# Designing a helical minibinder for CqsS

A proline in a loop, flanked by a lysine and a valine, was the landmark of this site on the CAI-1 autoinducer sensor kinase/phosphatase CqsS from Planctomycetota. Nearby loops presented a histidine and a tyrosine, and helices supplied a hydrophobic patch with a polar rim.

Target sequence: MTTILLVDDHDDIRDMIARQLQQRGFAVATASNGLEAVLQTAQVAPACILMDINMPELDGIEATMQIRAADTEQRIPVIALTAYALPDDKDRALAAGCDAFLPKPVDFDQLFQQISELIGEESPQD

Starting binder, 66 residues: SREEIEQIIEDLKKLRRLVRKEQEEFYKKYGPEDNPDPEVKEIFDAFYRIYYLIQVLISDLERQLQ

Here is the predicted structure of the unmutated complex.
Amino acid sequence: MTTILLVDDHDDIRDMIARQLQQRGFAVATASNGLEAVLQTAQVAPACILMDINMPELDGIEATMQIRAADTEQRIPVIALTAYALPDDKDRALAAGCDAFLPKPVDFDQLFQQISELIGEESPQD
Amino acid sequence: SREEIEQIIEDLKKLRRLVRKEQEEFYKKYGPEDNPDPEVKEIFDAFYRIYYLIQVLISDLERQLQ
């Protein structure tokens, strides 16, 4: 069972996205802020992280940087979920180590395509 | 009926496109360069919720056709 970590600070949005992921056969771990995302990554070792980078407090950029600082042997793919056309978010997400970006509101078909590309393209190490 | 469900799905897809268009227009006027009036953030969040609910409904109706 492939586990996705979904990070979003809005309970209802997070639940809607999680339901769609579960319907596609993924297990879903959730976090509501950047600190929880760092802790859940360490506990769960997810196959991919969906990170809302516009969360308040410890934002998704800082959480990604902390996750990358802990990566030693296996780089966990991070998809940044960004507000449409934010001028600096893409540059900050790249600098923090995100692997892909999708504009919010996220199209679920595009999301699943991006997950498949990152998980299936990383290496054949089943 | 199957035909009625298919028509609802098509109408929801049209609504989804309209919501994205209107969210993009809203973003052009109130986007991040001026930064975050909380009321503007709440409107963006509402656009996101509506878009996601439409997609959940489409998915649920497509499952009814299976």

All structures, and all verdicts on whether binding rose, fell or held, came from computation rather than measurement. Each variant was built on and compared with the best design so far, called the incumbent. Substitutions always refer to the binder.

## 1. R20->W and D45->V

Following R20->W and D45->V, the binder was predicted to bind far more weakly. In helix 1, R20 had packed against target P105 and hydrogen-bonded to its backbone. In helix 2, D45 had packed against and hydrogen-bonded to target H10. The variant could not be placed reliably on the target, and neither substitution could be blamed alone.

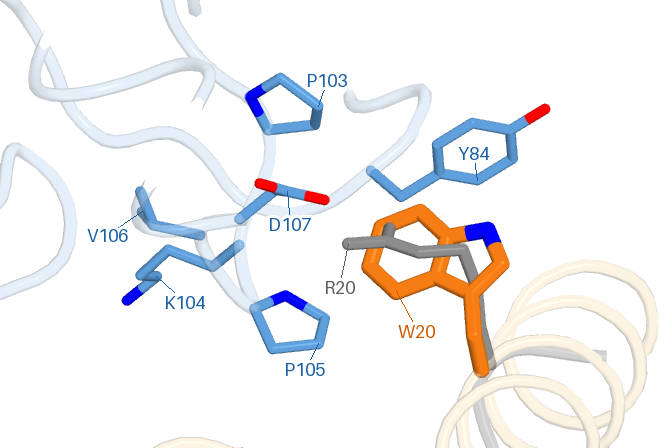
R20->W laid onto the earlier pose near target K104, P105 and V106, with the old side chain gray, the new one orange and target residues blue. These views use one predicted model apiece and draw its polar contacts as dashes; the text follows the consensus of the predictions, so the two can differ.

## 2. Y51->V

Y51->V hurt predicted binding. Like the tyrosine, valine at this helix 2 position rested on target P105, but binder Q55 lost its hydrogen bond to the backbone of target F108. New packing by binder Q23 and V56 did not compensate. A small branched side chain probably covered the proline less well than a broad ring.

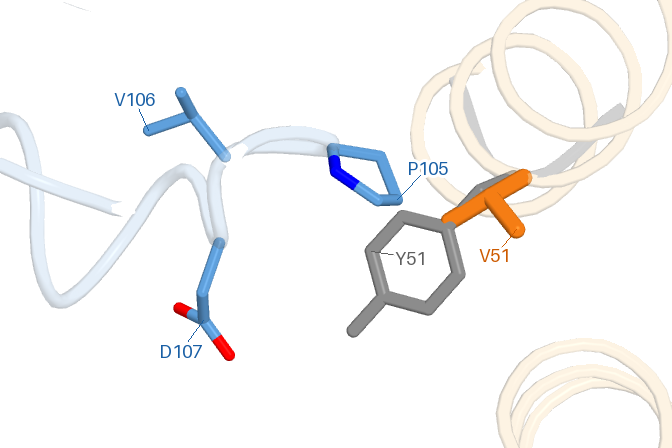
Y51->V beside target P105, V106 and D107.

## 3. L53->S

Computed binding by the L53->S variant resembled that of the incumbent. The helix 2 leucine had packed against target M16, which serine only grazed. That hydrophobic contact seemed dispensable, but the starting design stayed in place.

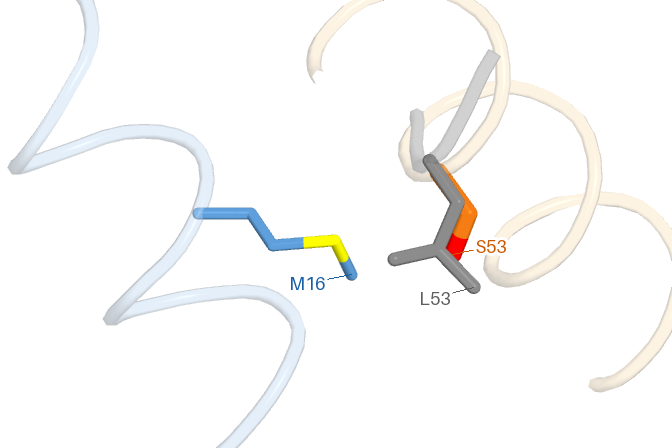
L53->S beside target M16.

## 4. R63->N

In terms of predicted binding, R63->N was neither a gain nor a loss. Near the end of helix 2, both side chains only brushed target Q23, so arginine's length and charge apparently added little. The substitution was not kept.

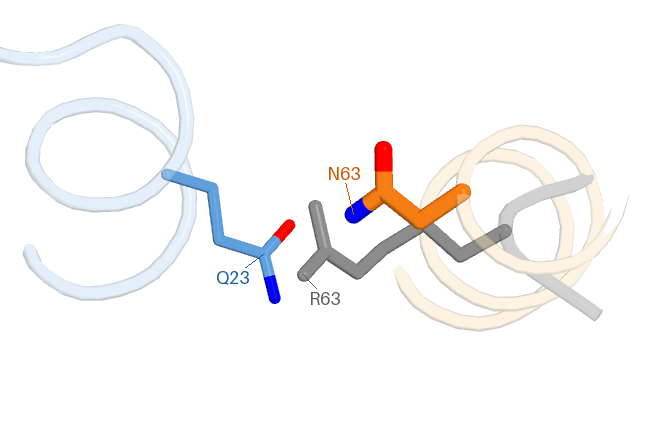
R63->N beside target Q23.

## 5. R20->V and Y27->M

Relative to the incumbent, R20->V with Y27->M made the modelled interaction much weaker. In helix 1, R20 had gripped target P105, and Y27 had lain against target Y84 and L86. No dependable complex emerged. Valine cannot supply arginine's hydrogen bond and methionine lacks a ring, so either loss may have mattered. R20 had now been replaced in two failed pairs, which suggested a role without isolating it.

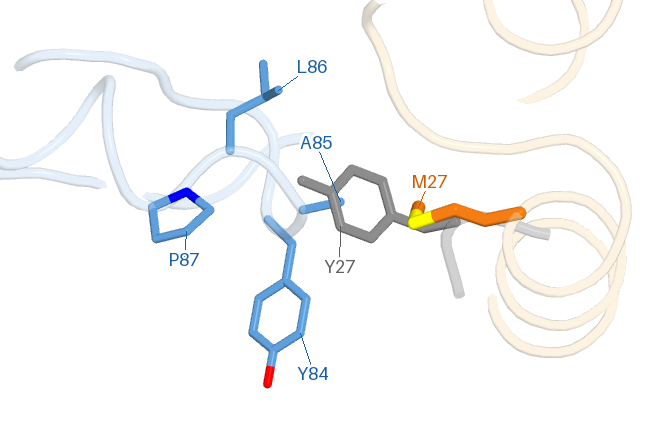
Y27->M near target Y84, A85 and L86.

## 6. D45->L

Following D45->L, the binder was expected to bind more strongly. Leucine gave up the aspartate's hydrogen bond to target H10 but still packed against that residue, and binder Q23 gained contact with target P105. Covering the histidine with a nonpolar side chain may have been worth more than the bond, and it also removed a negative charge near target D12. This variant became the incumbent.

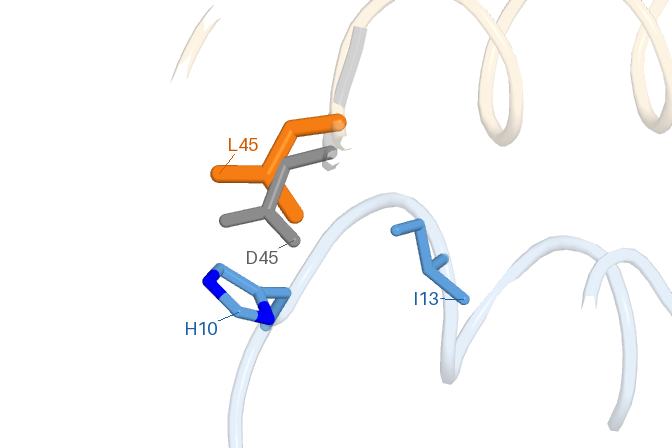
D45->L beside target H10 and I13.

## 7. E24->D

E24->D lowered predicted binding. The helix 1 glutamate had packed against target Y84, whereas the shorter aspartate formed a hydrogen bond to it. The longer chain's contact with the ring may have been more useful than an exposed polar bond, which competes with water.

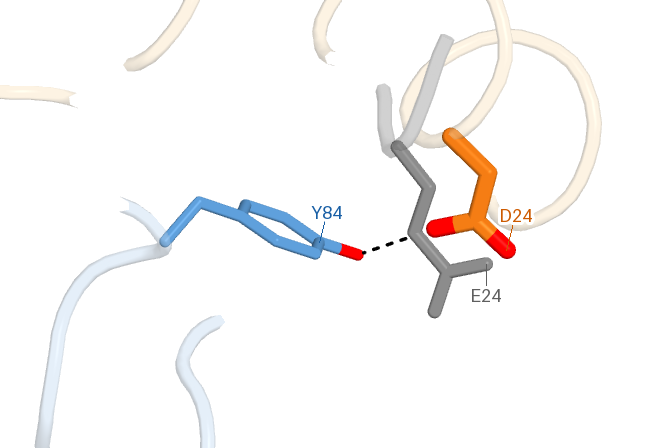
E24->D beside target Y84.

## 8. R16->K

Modelled binding by the R16->K variant matched that of the incumbent. In helix 1, arginine had made only glancing contact with target D107, while lysine formed a salt bridge with it. Ion pairs at an interface's edge often yield little net energy, which could explain the tie. The incumbent stood.

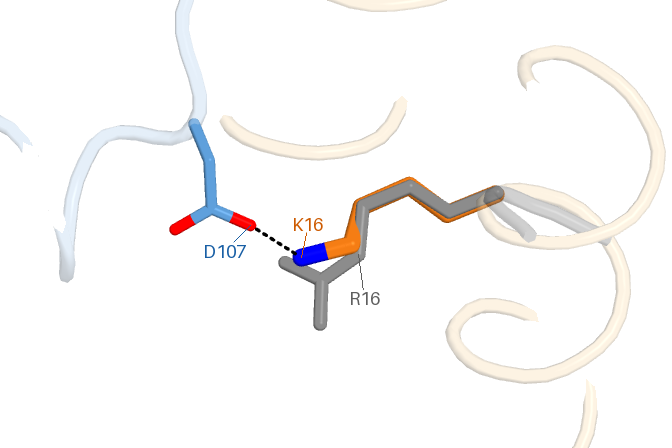
R16->K beside target D107.

## 9. R49->L

In terms of computed binding, R49->L was a step backward. The helix 2 arginine had packed against target D12 and I13 and formed a salt bridge with D12. Leucine kept only the I13 contact. This spot, with an acid next to a hydrophobic residue, appeared to suit a long chain with a positive tip.

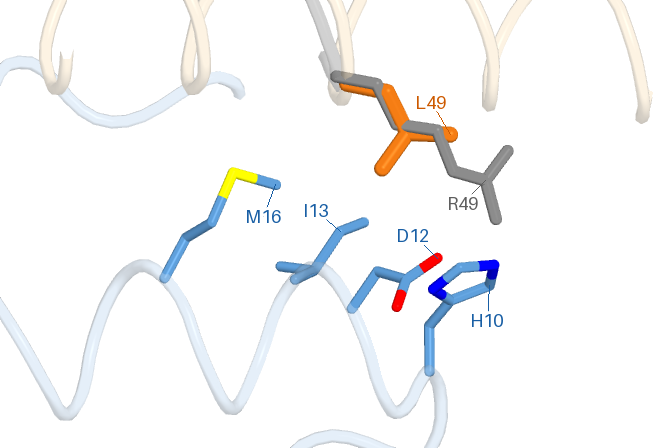
R49->L near target H10, D12, I13 and M16.

## 10. E24->T and S59->D

Relative to the incumbent, E24->T with S59->D weakened the predicted interaction. Threonine had no stable contact where glutamate had met target Y84. In helix 2, aspartate lost serine's hydrogen bond to target Q23 and only skimmed target Q20 and F108. Binder V56 also came away from target M16. The cost could not be divided between the substitutions.

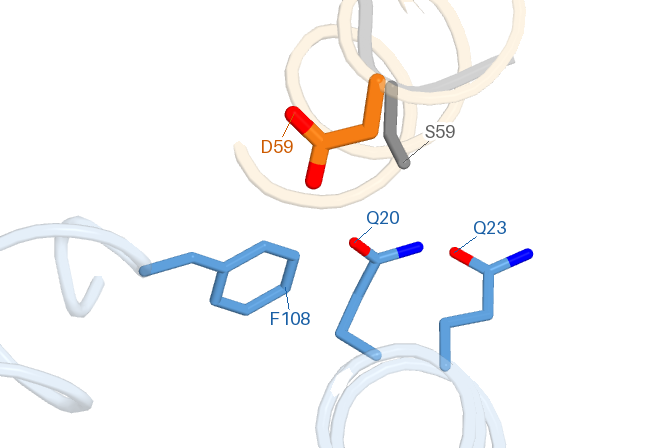
S59->D near target Q20, Q23 and F108.

## 11. Q55->R

Following Q55->R, the binder was computed to bind far more weakly. In the middle of helix 2, glutamine had hydrogen-bonded to the backbone of target V106 and F108 and packed against F108. The arginine variant found no credible binding position. An amide can both donate and accept hydrogen bonds, whereas arginine only donates and may have been too long to fit.

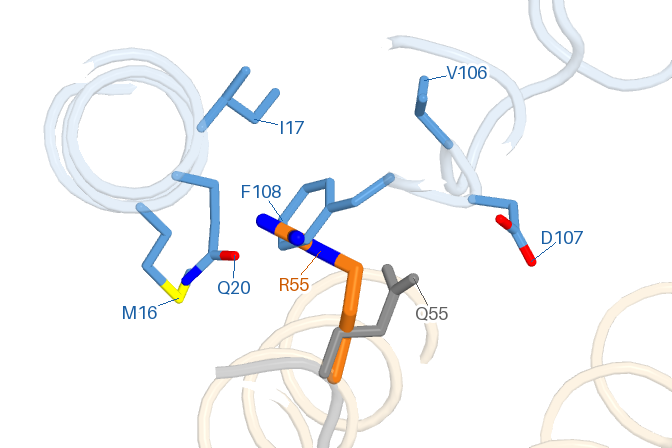
Q55->R laid onto the earlier pose near target Q20, V106, D107 and F108.

## 12. E33->P and S59->T

Together, E33->P and S59->T helped predicted binding. In the binder's loop, E33 had packed against target A83 and formed a salt bridge with target K104. Proline made no lasting contact, but neighboring binder P32 now packed against target Y84. Threonine kept serine's hydrogen bond to target Q23 and added packing and hydrogen bonding with target Q20.

A stiffer loop, threonine's extra methyl group or both could have produced the gain. Both substitutions joined L45 in the new incumbent.

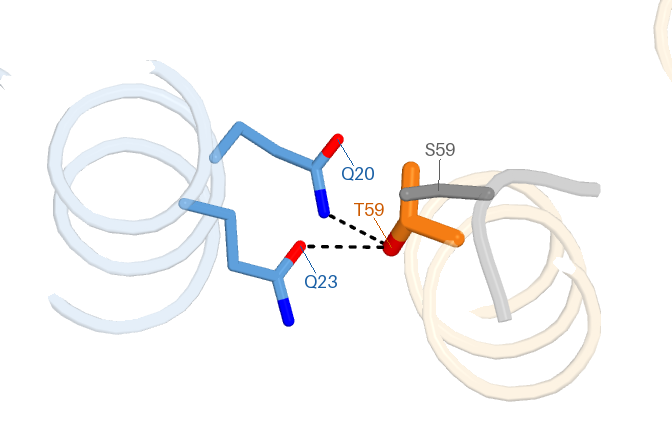
S59->T beside target Q20 and Q23.

## 13. L53->S

Predicted binding by the L53->S variant, now built on the updated incumbent, again resembled that of its parent. Packing against target M16 dwindled to a light touch, perhaps tolerated because binder Y52 and V56 also lay against that methionine in the incumbent. Leucine was retained.

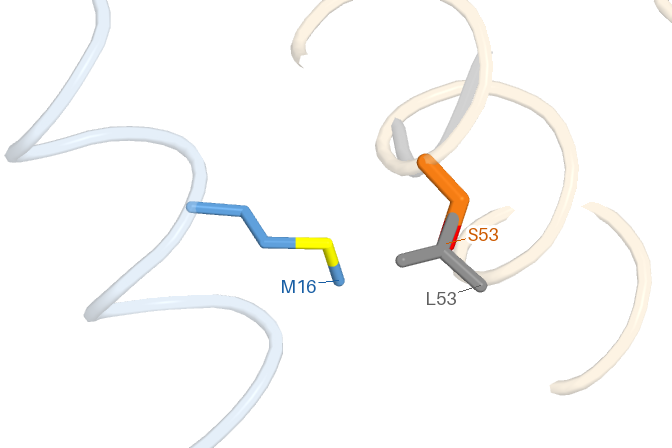
L53->S beside target M16.

## 14. L45->R

In terms of modelled binding, L45->R was a large step backward. Arginine still packed against target H10 and added a salt bridge with target D12. However, binder V56 left target M16, and binder Q55 switched from target Q20 to the backbone of target V106 and F108. Leucine had now outperformed both an acid and a base here, suggesting that charge was unwelcome. Arginine may also have crowded binder R49, the existing partner of target D12.

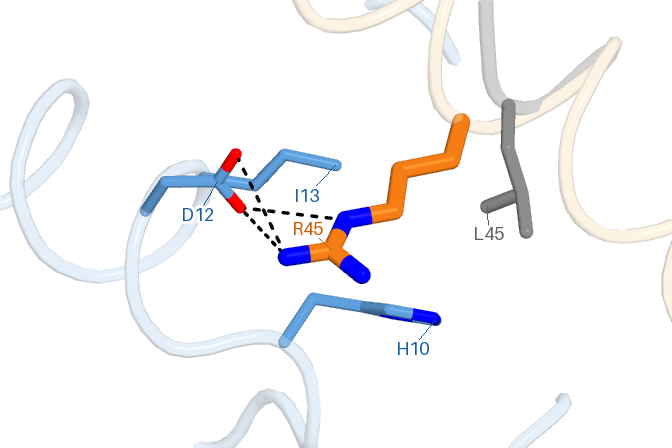
L45->R near target H10, D12 and I13.

## 15. Y51->N

Relative to the incumbent, Y51->N made the expected interaction far weaker. The tyrosine had rested on target P105, and with asparagine the binder had no trustworthy placement. A short polar amide was presumably a poor cover for the proline's nonpolar ring.

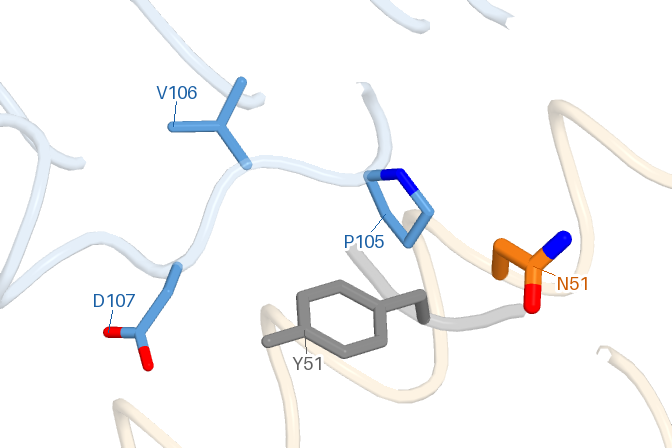
Y51->N near target P105, V106 and D107.

## 16. N35->S and E39->K

Following N35->S and E39->K, the binder was predicted to bind about as strongly as before. Neither position, in the loop and early in helix 2 respectively, held a consistent target contact before or after. At target Y84, binder E24 and Y27 gained contacts while binder P32 lost its own, with no apparent net effect. Neither substitution was carried forward.

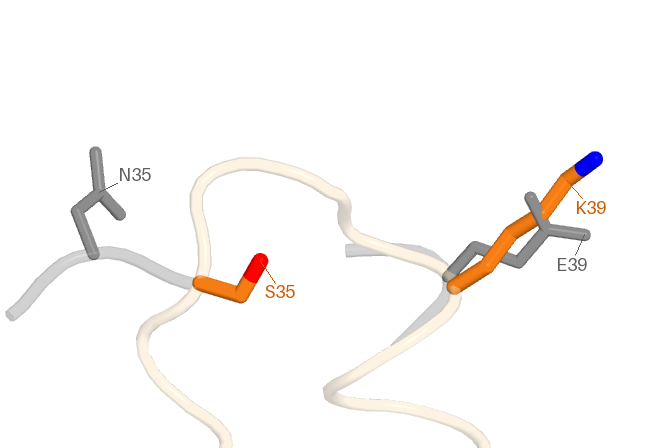
N35->S and E39->K, with the old binder laid onto the new pose and no target residue close enough to draw.

## 17. Y51->H

Y51->H hurt computed binding severely. Histidine still packed against target P105, but binder V56 lost contact with target R19, and binder Q55 traded target Q20 for the backbone of target V106 and F108. These shifts did not clearly explain so large a drop. Taken with valine and asparagine, the result suggested a need for tyrosine's larger ring, since a small polar aromatic was not enough.

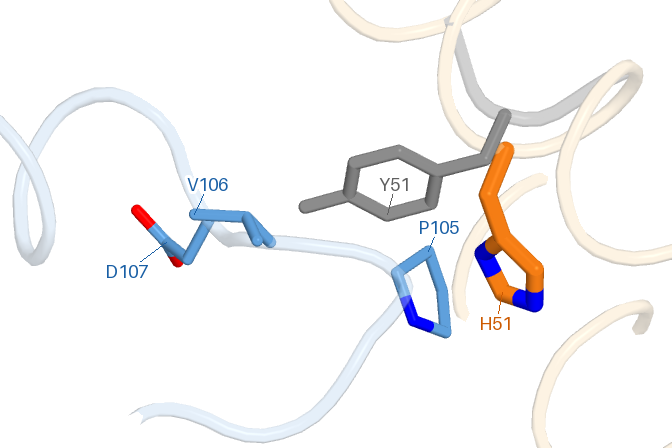
Y51->H beside target P105, V106 and D107.

## 18. V56->A

Expected binding by the V56->A variant was on a par with that of the incumbent. The helix 2 valine had packed against target M16 and R19, while alanine just reached target Q20. Binder Q55 and T59 lost hydrogen bonds to target Q20 and Q23 respectively, but binder Y48 gained packing on target I13, and T59 on target Q23. These changes may have offset one another, and valine stayed.

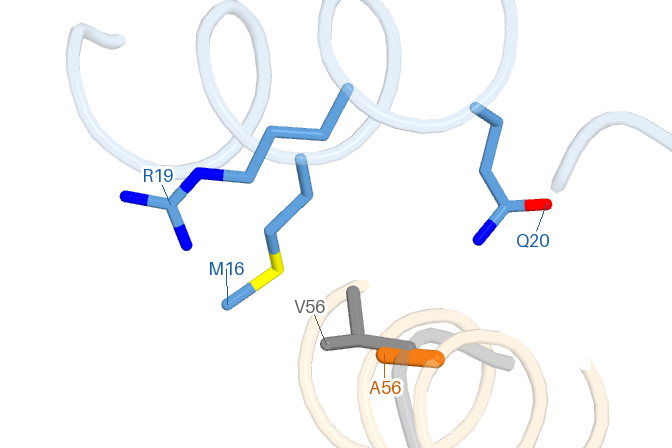
V56->A near target M16, R19 and Q20.

## The final design

The best design was variant 12, carrying D45->L, E33->P and S59->T. Its predicted binding was far better than that of the starting binder, and its interface was modelled with confidence.

Final sequence: SREEIEQIIEDLKKLRRLVRKEQEEFYKKYGPPDNPDPEVKEIFLAFYRIYYLIQVLITDLERQLQ

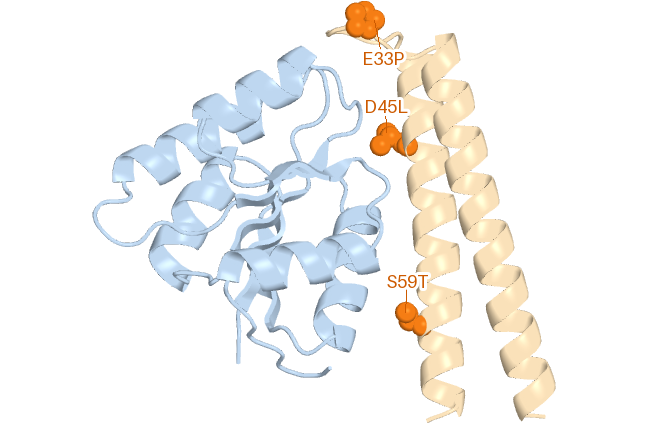
The final complex, with the target pale blue, the binder pale orange and side chains that differ from the start shown as orange spheres.

## What the target wanted from a binder

The predictions favored an interface carried mainly by helix 2. They preferred tyrosine at binder position 51 against target P105, leucine at 45 against target H10, arginine at 49 across target D12 and I13, and glutamine at 55 beside target Q20 and F108. Binder Y52 lay in the hydrophobic patch of target I13, M16, I17, V106 and F108, and binder Y48 rested on target K104 and P105, though neither tyrosine was varied.

Proline at 33 and threonine at 59 were favored as a pair. Binder R20 and Y27 looked worth keeping for their contacts with target P105 and Y84 respectively, although they were replaced only in double substitutions. Binder positions 16, 35, 39, 53, 56 and 63 tolerated the changes tried.

The predictions argued against smaller side chains at binder positions 24 and 51, charge at 45, loss of the positive tip at 49, and arginine at 55. A new hydrogen bond or salt bridge was not in itself a sign of stronger predicted binding.